# Side-chain replacements in a minibinder against RNA methyltransferase D

The target is ribosomal RNA small subunit methyltransferase D from Annandia.

Target sequence: MKNNKIHIISGKFYKRKLLLINNKQMKPTTNFMRKTLFNWLKNNLKNYICLDCFAGSGVLGLESLSHNAKKIIFIENNYNSIKKLKKNISFLKIKKNKIIYNNTLDWLMHFGNPQNIVFIDPPFKDLDIFLIEKLIFILEKYNWLKSGSFIYIEHSYYKKIIIPKNFLLYKKKKKKSIYNLYIKN

Starting binder sequence: NQEIADFKFEYFQFYSPNPTEADYEEFKRYLEDLIERYKENGASPERIREMEEAVREALRRARKLLQ

Here is the predicted structure of the unmutated complex.
Amino acid sequence: MKNNKIHIISGKFYKRKLLLINNKQMKPTTNFMRKTLFNWLKNNLKNYICLDCFAGSGVLGLESLSHNAKKIIFIENNYNSIKKLKKNISFLKIKKNKIIYNNTLDWLMHFGNPQNIVFIDPPFKDLDIFLIEKLIFILEKYNWLKSGSFIYIEHSYYKKIIIPKNFLLYKKKKKKSIYNLYIKN
Amino acid sequence: NQEIADFKFEYFQFYSPNPTEADYEEFKRYLEDLIERYKENGASPERIREMEEAVREALRRARKLLQ
């Protein structure tokens, strides 16, 4: 059976291979876009505390650790994704992580610690823009963000999302999807 | 849809705890834009009517917080 694989594209884990879910419905952020995103972040996440809201096999969060992130929280509700994520973490011998097997919105509804960057890449950029809007509100209400926090949002080319006025668009790229990086004022 | 109405009212309370008329008008524009985005995203006529009803309810509740 063919395993889907991807690799870390920069940083201290450069070229290390990651296991992916063999599931066409859950597509990882492309190599190009991961390189672009971390270039936008100046290729250095030293002292960053990061949250990967829809972690999948962990590609975004693990790339953050490759750029020296201090800590990453992975949230994922798919058991097979969690298994792949755990294998990837083991392969990389990573210790500074927390893995949450839960629904993202449900788990975040408690008073948290502010994150330096939050990755929002939900599976299937469906027609319901409410999910992204509700997630951002929960992050604000429960103290998961602070002034200067980044929010990365990936959504379908066809979607028009609504972002609260206190978030400033920092970077945007349009391809098959729309890739947005906002900063909280 | 009551879930949407409840969420939008909670959103208003959170961002405008002592709302002015200007805060209300901004919230109204935000909700009107939301309906337009549902239309642009291909929501069914039934979904749009549901959203319009939820928006009306959220605005009614938000109006009561003024003064």

All structures and binding effects reported here come from computation, not from measurement.

## Helices 1 and 2 and the adjoining loop

The first design is F7->M/R37->K/E40->R. In binder helix 1, F7 lies against the target's helical residues F130, E133, K134 and F137. In helix 2, R37 touches target loop residues K160 and I162, and E40 forms a salt bridge with K160. Under this variant, interaction is predicted to be disfavoured. No reliable pose emerges, although losing both an aromatic ring and a charge pair could explain the result.

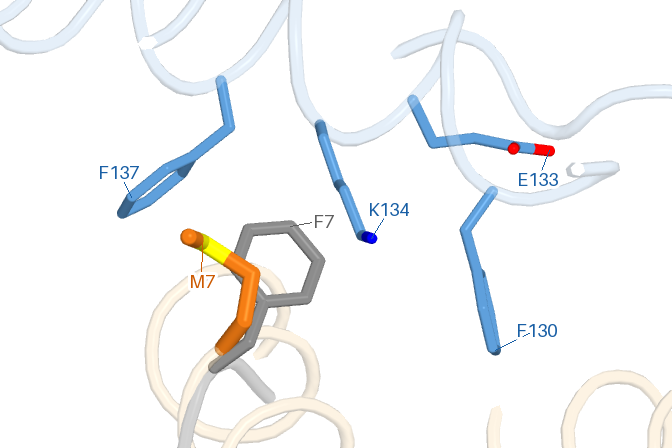
F7->M beside target F130, E133, K134 and F137, with the old side chain gray, the new one orange and target residues blue. In every panel, a dashed line is a polar contact in that particular model; the text goes by what most predictions agree on, which may be fewer bonds.

A43->S alters a binder loop residue that has no persistent target contact. When it is introduced into the starting design, predicted binding holds about steady. Serine also makes no lasting contact, and the starting design remains the current lead.

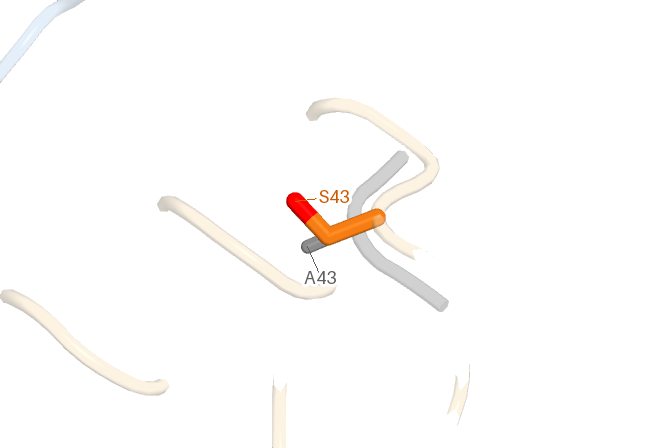
A43->S, with no target residue near enough to draw.

K8->Y replaces a helix 1 lysine that forms a salt bridge with target E133. The variant gives a predicted affinity gain and becomes the current lead. Y8 hydrogen-bonds to E133 and rests against it and F130. Binder Y38 gains a hydrogen bond to the F130 backbone, while E40 loses its K160 salt bridge. Tyrosine probably suits the site because it keeps a polar link to E133 while covering more surface.

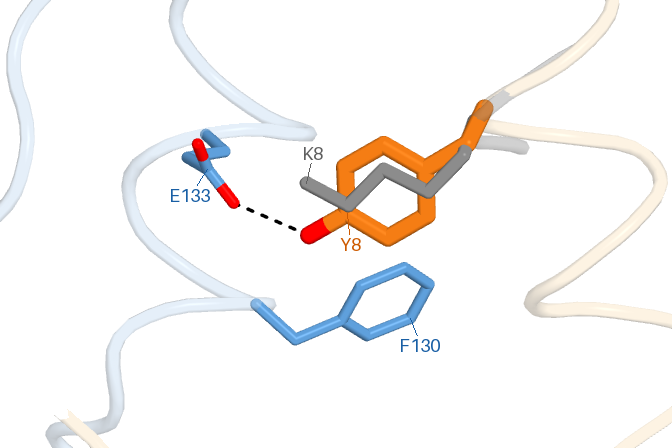
K8->Y beside target F130 and E133.

F14->M/Y30->S/L34->V changes both helices. F14 touches target F137, E140 and K141, Y30 hydrogen-bonds to E133 and touches I162, and L34 meets I129 and I162. Interaction is expected to be disfavoured, and the variant is set aside. The complex cannot be modelled with confidence, perhaps because too much nonpolar surface disappears at once.

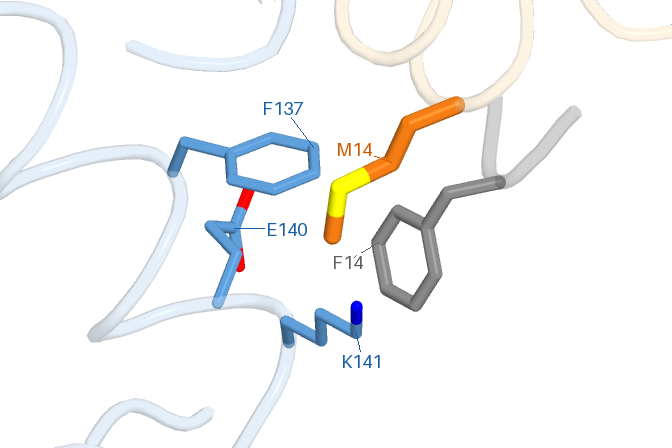
F14->M beside target F137, E140 and K141.

In E3->L/E26->K/N41->Q, the original glutamates pair with target K134 and K165, respectively, while N41 touches K159 and K160 and hydrogen-bonds to the K160 backbone. With these replacements in the current lead, predicted binding declines. No dependable pose is found. Removing one acid and reversing the charge of another plausibly works against the target's lysines.

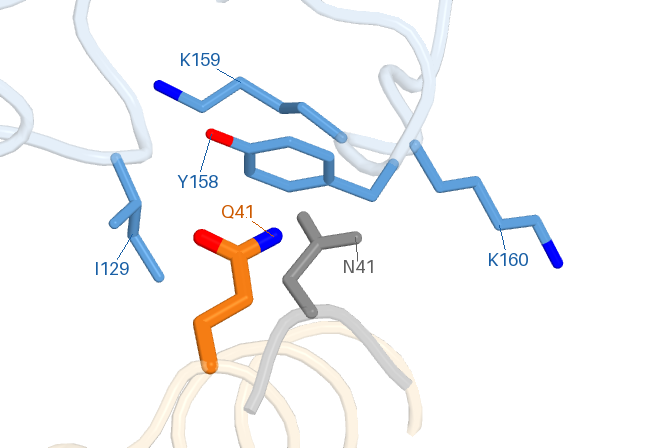
N41->Q beside target I129, Y158, K159 and K160.

## The Y157–N166 loop and the helical patch around F137

Y30->A/R37->G/N41->A shrinks three helix 2 residues. Y30 links to target E133 and I162, R37 lies against I162 and the like-charged K160, and N41 contacts K159 and K160. The result is a large predicted affinity gain, and this design becomes the current lead. A30 still touches I162, whereas G37 only grazes Y158 and K160, and A41 only Y158. Binder Y11 and L31 now reach I162, and Y15 reaches P164 while no longer packing against E140. Less bulk and less charge repulsion may let the target loop settle between the helices, but no single replacement can be credited.

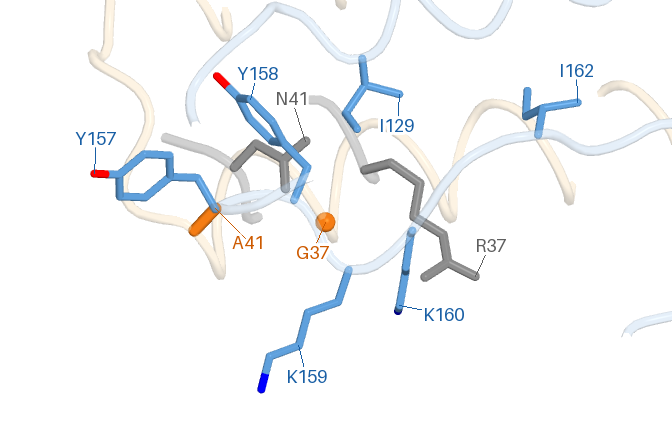
N41->A and R37->G beside target I129, Y157, Y158, K159, K160 and I162.

Y15->N replaces a helix 1 tyrosine that hydrogen-bonds to target E140 and rests on P164. Interaction is predicted to be strongly disfavoured, so Y15 stays. N15 only brushes P164 and K165. New contacts elsewhere, including a salt bridge from binder D23 to K165, do not compensate. Asparagine appears too short to span the target's helix and loop as tyrosine does.

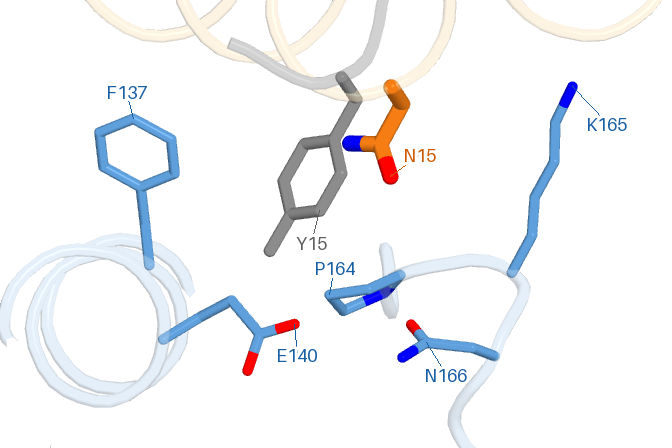
Y15->N beside target F137, E140, P164, K165 and N166.

Y8->F/F14->Y/L31->Y acts on residues that contact target F130 and E133, F137, and I162, respectively. When it enters the current lead, predicted binding declines sharply, and it is not kept. F8 retains F130 but cannot hydrogen-bond to E133, Y14 touches F137 and E140, and Y31 stays on I162. Binder E3 and E10 lose their salt bridges to K134 and K141. These polar losses along helix 1 probably outweigh the added packing.

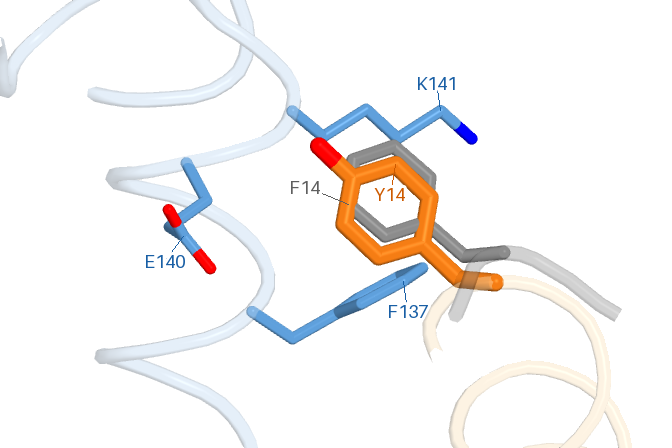
F14->Y beside target F137, E140 and K141.

In E3->Q/F7->K/G37->Y, E3 originally pairs with target K134, F7 covers the patch from F130 to F137, and G37 skims Y158 and K160. The variant gives a large predicted affinity loss and is discarded. Its placement is uncertain. Lysine is presumably a poor match for two phenylalanines, and tyrosine may crowd the loop.

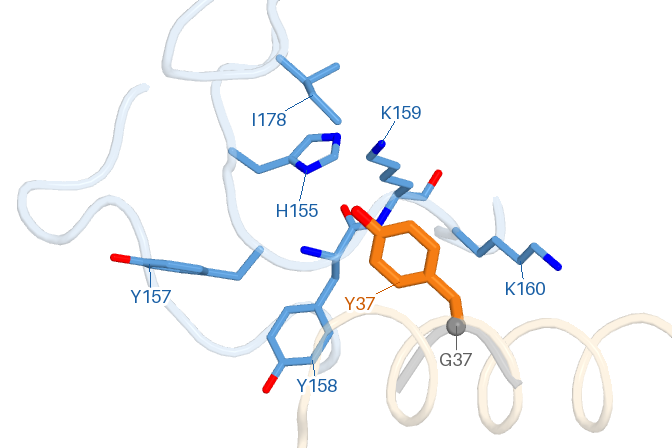
G37->Y, with the variant overlaid on the earlier design's pose, beside target H155, Y157, Y158, K159, K160 and I178.

Y15->R/L34->R/E40->Q removes Y15 from target E140 and P164 and L34 from I129; E40 has no stable contact by this point. Interaction is expected to be strongly disfavoured, leaving the current lead unchanged. R15 lies against the like-charged K165, and Q40 makes no lasting contact. R34 touches I129 and I162, pairs with E133 and hydrogen-bonds to the K160 backbone. These additions may not repay the loss of Y15 and the cost of placing a charge among isoleucines.

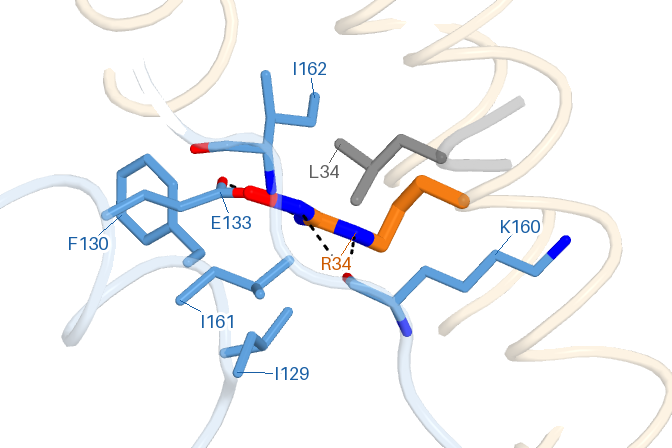
L34->R beside target I129, F130, E133, K160, I161 and I162.

## Helix 3 and the centre of the interface

E40->R/A43->S/R47->T changes two residues without steady contacts and a helix 3 arginine that pairs with target D128. When it is introduced, predicted binding improves, making this the current lead. R40 lies against Y158, S43 grazes D126 and K159, and T47 hydrogen-bonds to D126 and touches D126 and L127. Binder I4 and M51 also reach L127. Closer packing here may be worth more than the salt bridge. A43->S was neutral alone, which points tentatively to the other two replacements.

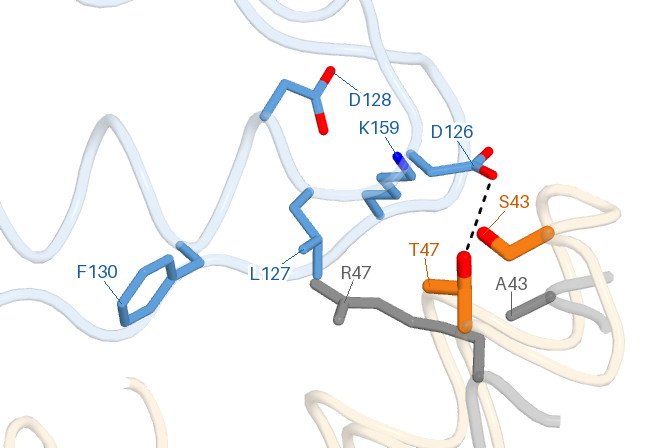
R47->T and A43->S beside target D126, L127, D128, F130 and K159.

In Y11->W/L34->V/M51->I, helix 1 residue Y11 initially touches target I162 and P164, L34 touches I129, and M51 touches L127. The variant yields a predicted affinity gain and becomes the current lead. W11 keeps both partners, V34 meets I161, and I51 has no steady contact. Binder F27 reaches I162, D33 reaches K160 and Y38 hydrogen-bonds to the I129 backbone, while Y8 leaves F130. The larger ring and smaller valine may together fit the loop better. L34->V also appeared in an unfavourable combination, so its own contribution is unresolved.

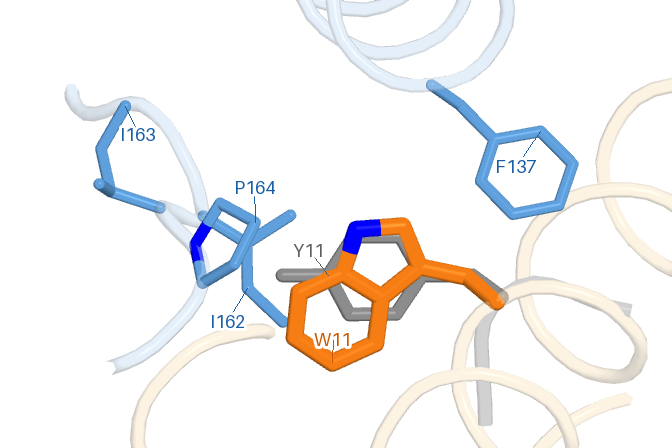
Y11->W beside target F137, I162, I163 and P164.

## The edges of the interface

I4->V/Y15->W/G37->L affects I4, which touches target L127 and F130; Y15, which spans F137, E140 and P164; and G37, which skims Y158 to K160. Interaction is predicted to be strongly disfavoured, and the variant is dropped. No trustworthy pose is obtained. Tryptophan lacks tyrosine's hydroxyl for E140, and leucine may obstruct the loop.

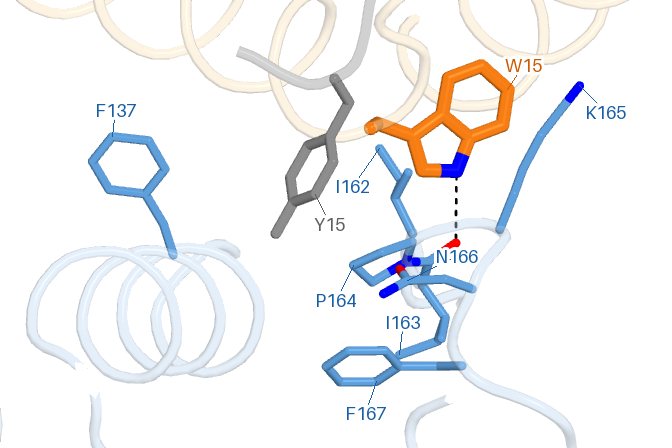
Y15->W beside target F137, I162, I163, P164, K165, N166 and F167.

E3->N/F14->I/R40->Y replaces residues contacting target F130 and K134, F137, and Y158, respectively. With it in the current lead, predicted binding falls steeply, and it is not retained. The pose is unresolved, so the loss of the K134 salt bridge and of the ring against F137 are only candidate causes.

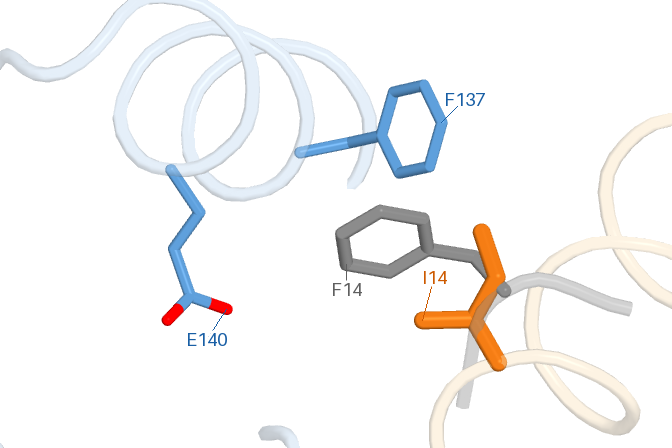
F14->I beside target F137 and E140.

In F14->L/Y15->N/E50->P, F14 starts against target F137, Y15 against F137, E140 and P164, and helix 3 residue E50 at the fringe of L127. The variant shows a large predicted affinity loss and is set aside. L14 keeps F137, N15 keeps only P164, and P50 makes no steady contact. Binder Y38 loses its hydrogen bond to I129. Y15->N was costly alone and probably contributes again, and proline may also disturb the helix.

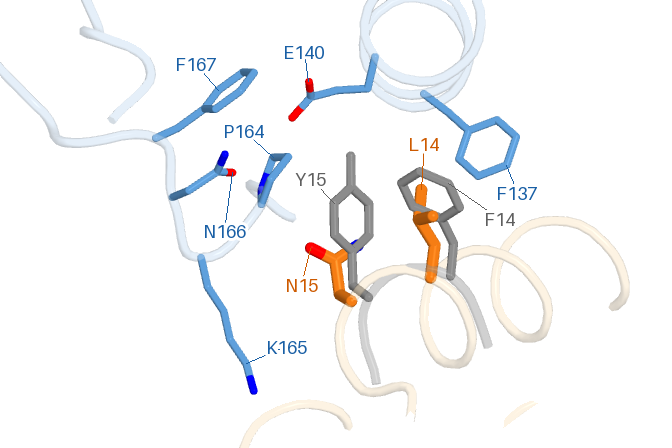
Y15->N and F14->L beside target F137, E140, P164, K165, N166 and F167.

G37->A adds a methyl group where glycine lightly touches target Y158, K159 and K160. Interaction is expected to be strongly disfavoured, so glycine stays. A37 presses against K160. Binder Y8 and F14 gain packing, but the E3–K134 salt bridge and Y8–E133 hydrogen bond disappear. The loop apparently now sits so close that even a methyl shifts the binder.

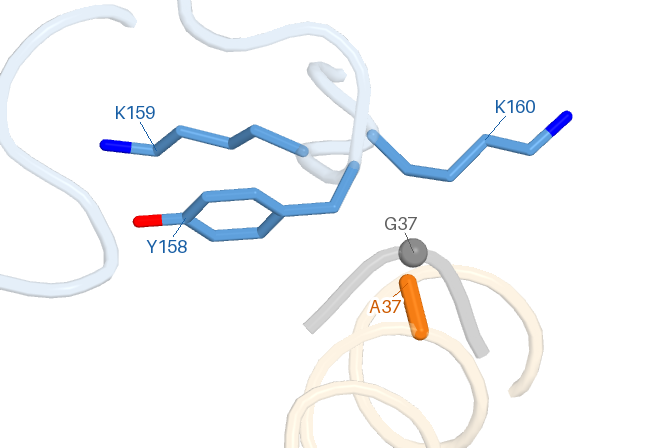
G37->A beside target Y158, K159 and K160.

S16->Y changes a binder loop residue with no persistent contact. When it is introduced, predicted binding is essentially unchanged, and the current lead stands. Y16 touches target K165, a peripheral contact that seems to add little.

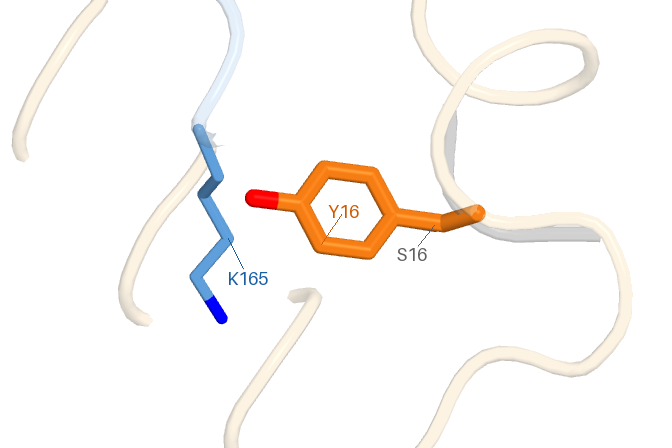
S16->Y beside target K165.

## What the target favours

The best design carries K8->Y/Y11->W/Y30->A/L34->V/R37->G/E40->R/N41->A/A43->S/R47->T/M51->I. Its interface is modelled with confidence, and its predicted binding far exceeds that of the starting design.

Best binder sequence: NQEIADFYFEWFQFYSPNPTEADYEEFKRALEDVIEGYKRAGSSPETIREIEEAVREALRRARKLLQ

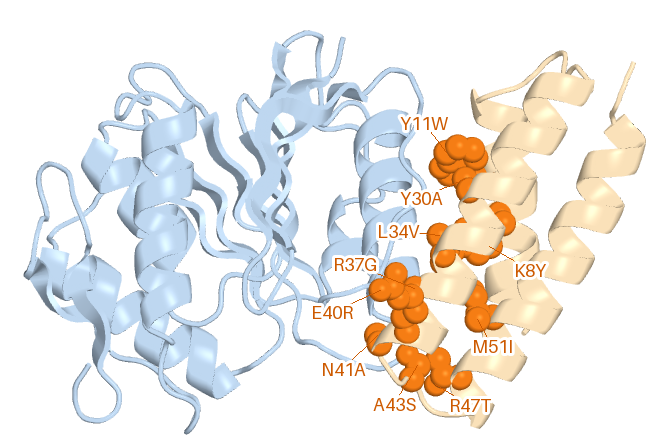
The whole complex, with the target pale blue, the binder pale orange and side chains that differ from the start as orange spheres.

Along the target helix, the predictions favour aromatic binder residues: F7 and F14 against F137, and tyrosines at 8 and 15 that hydrogen-bond to E133 and E140. Acids at binder positions 3, 10, 23 and 26 complement target K134, K141 and K165.

At target I162 and P164, they favour a nonpolar cradle formed by binder W11, F27, A30 and L31, with small residues at 34 and 41 and glycine at 37 along the same target loop. Binder Y38 hydrogen-bonds to the I129 and F130 backbone, R40 meets Y158, and I4 and T47 cover L127.

Single replacements give the firmest support to Y8, Y15 and G37, while the other preferences rest on grouped changes or modelled contacts. The predictions argue against adding a side chain at 37, shortening Y15, removing the helix 1 acids, or placing positive charge directly against the target's lysines.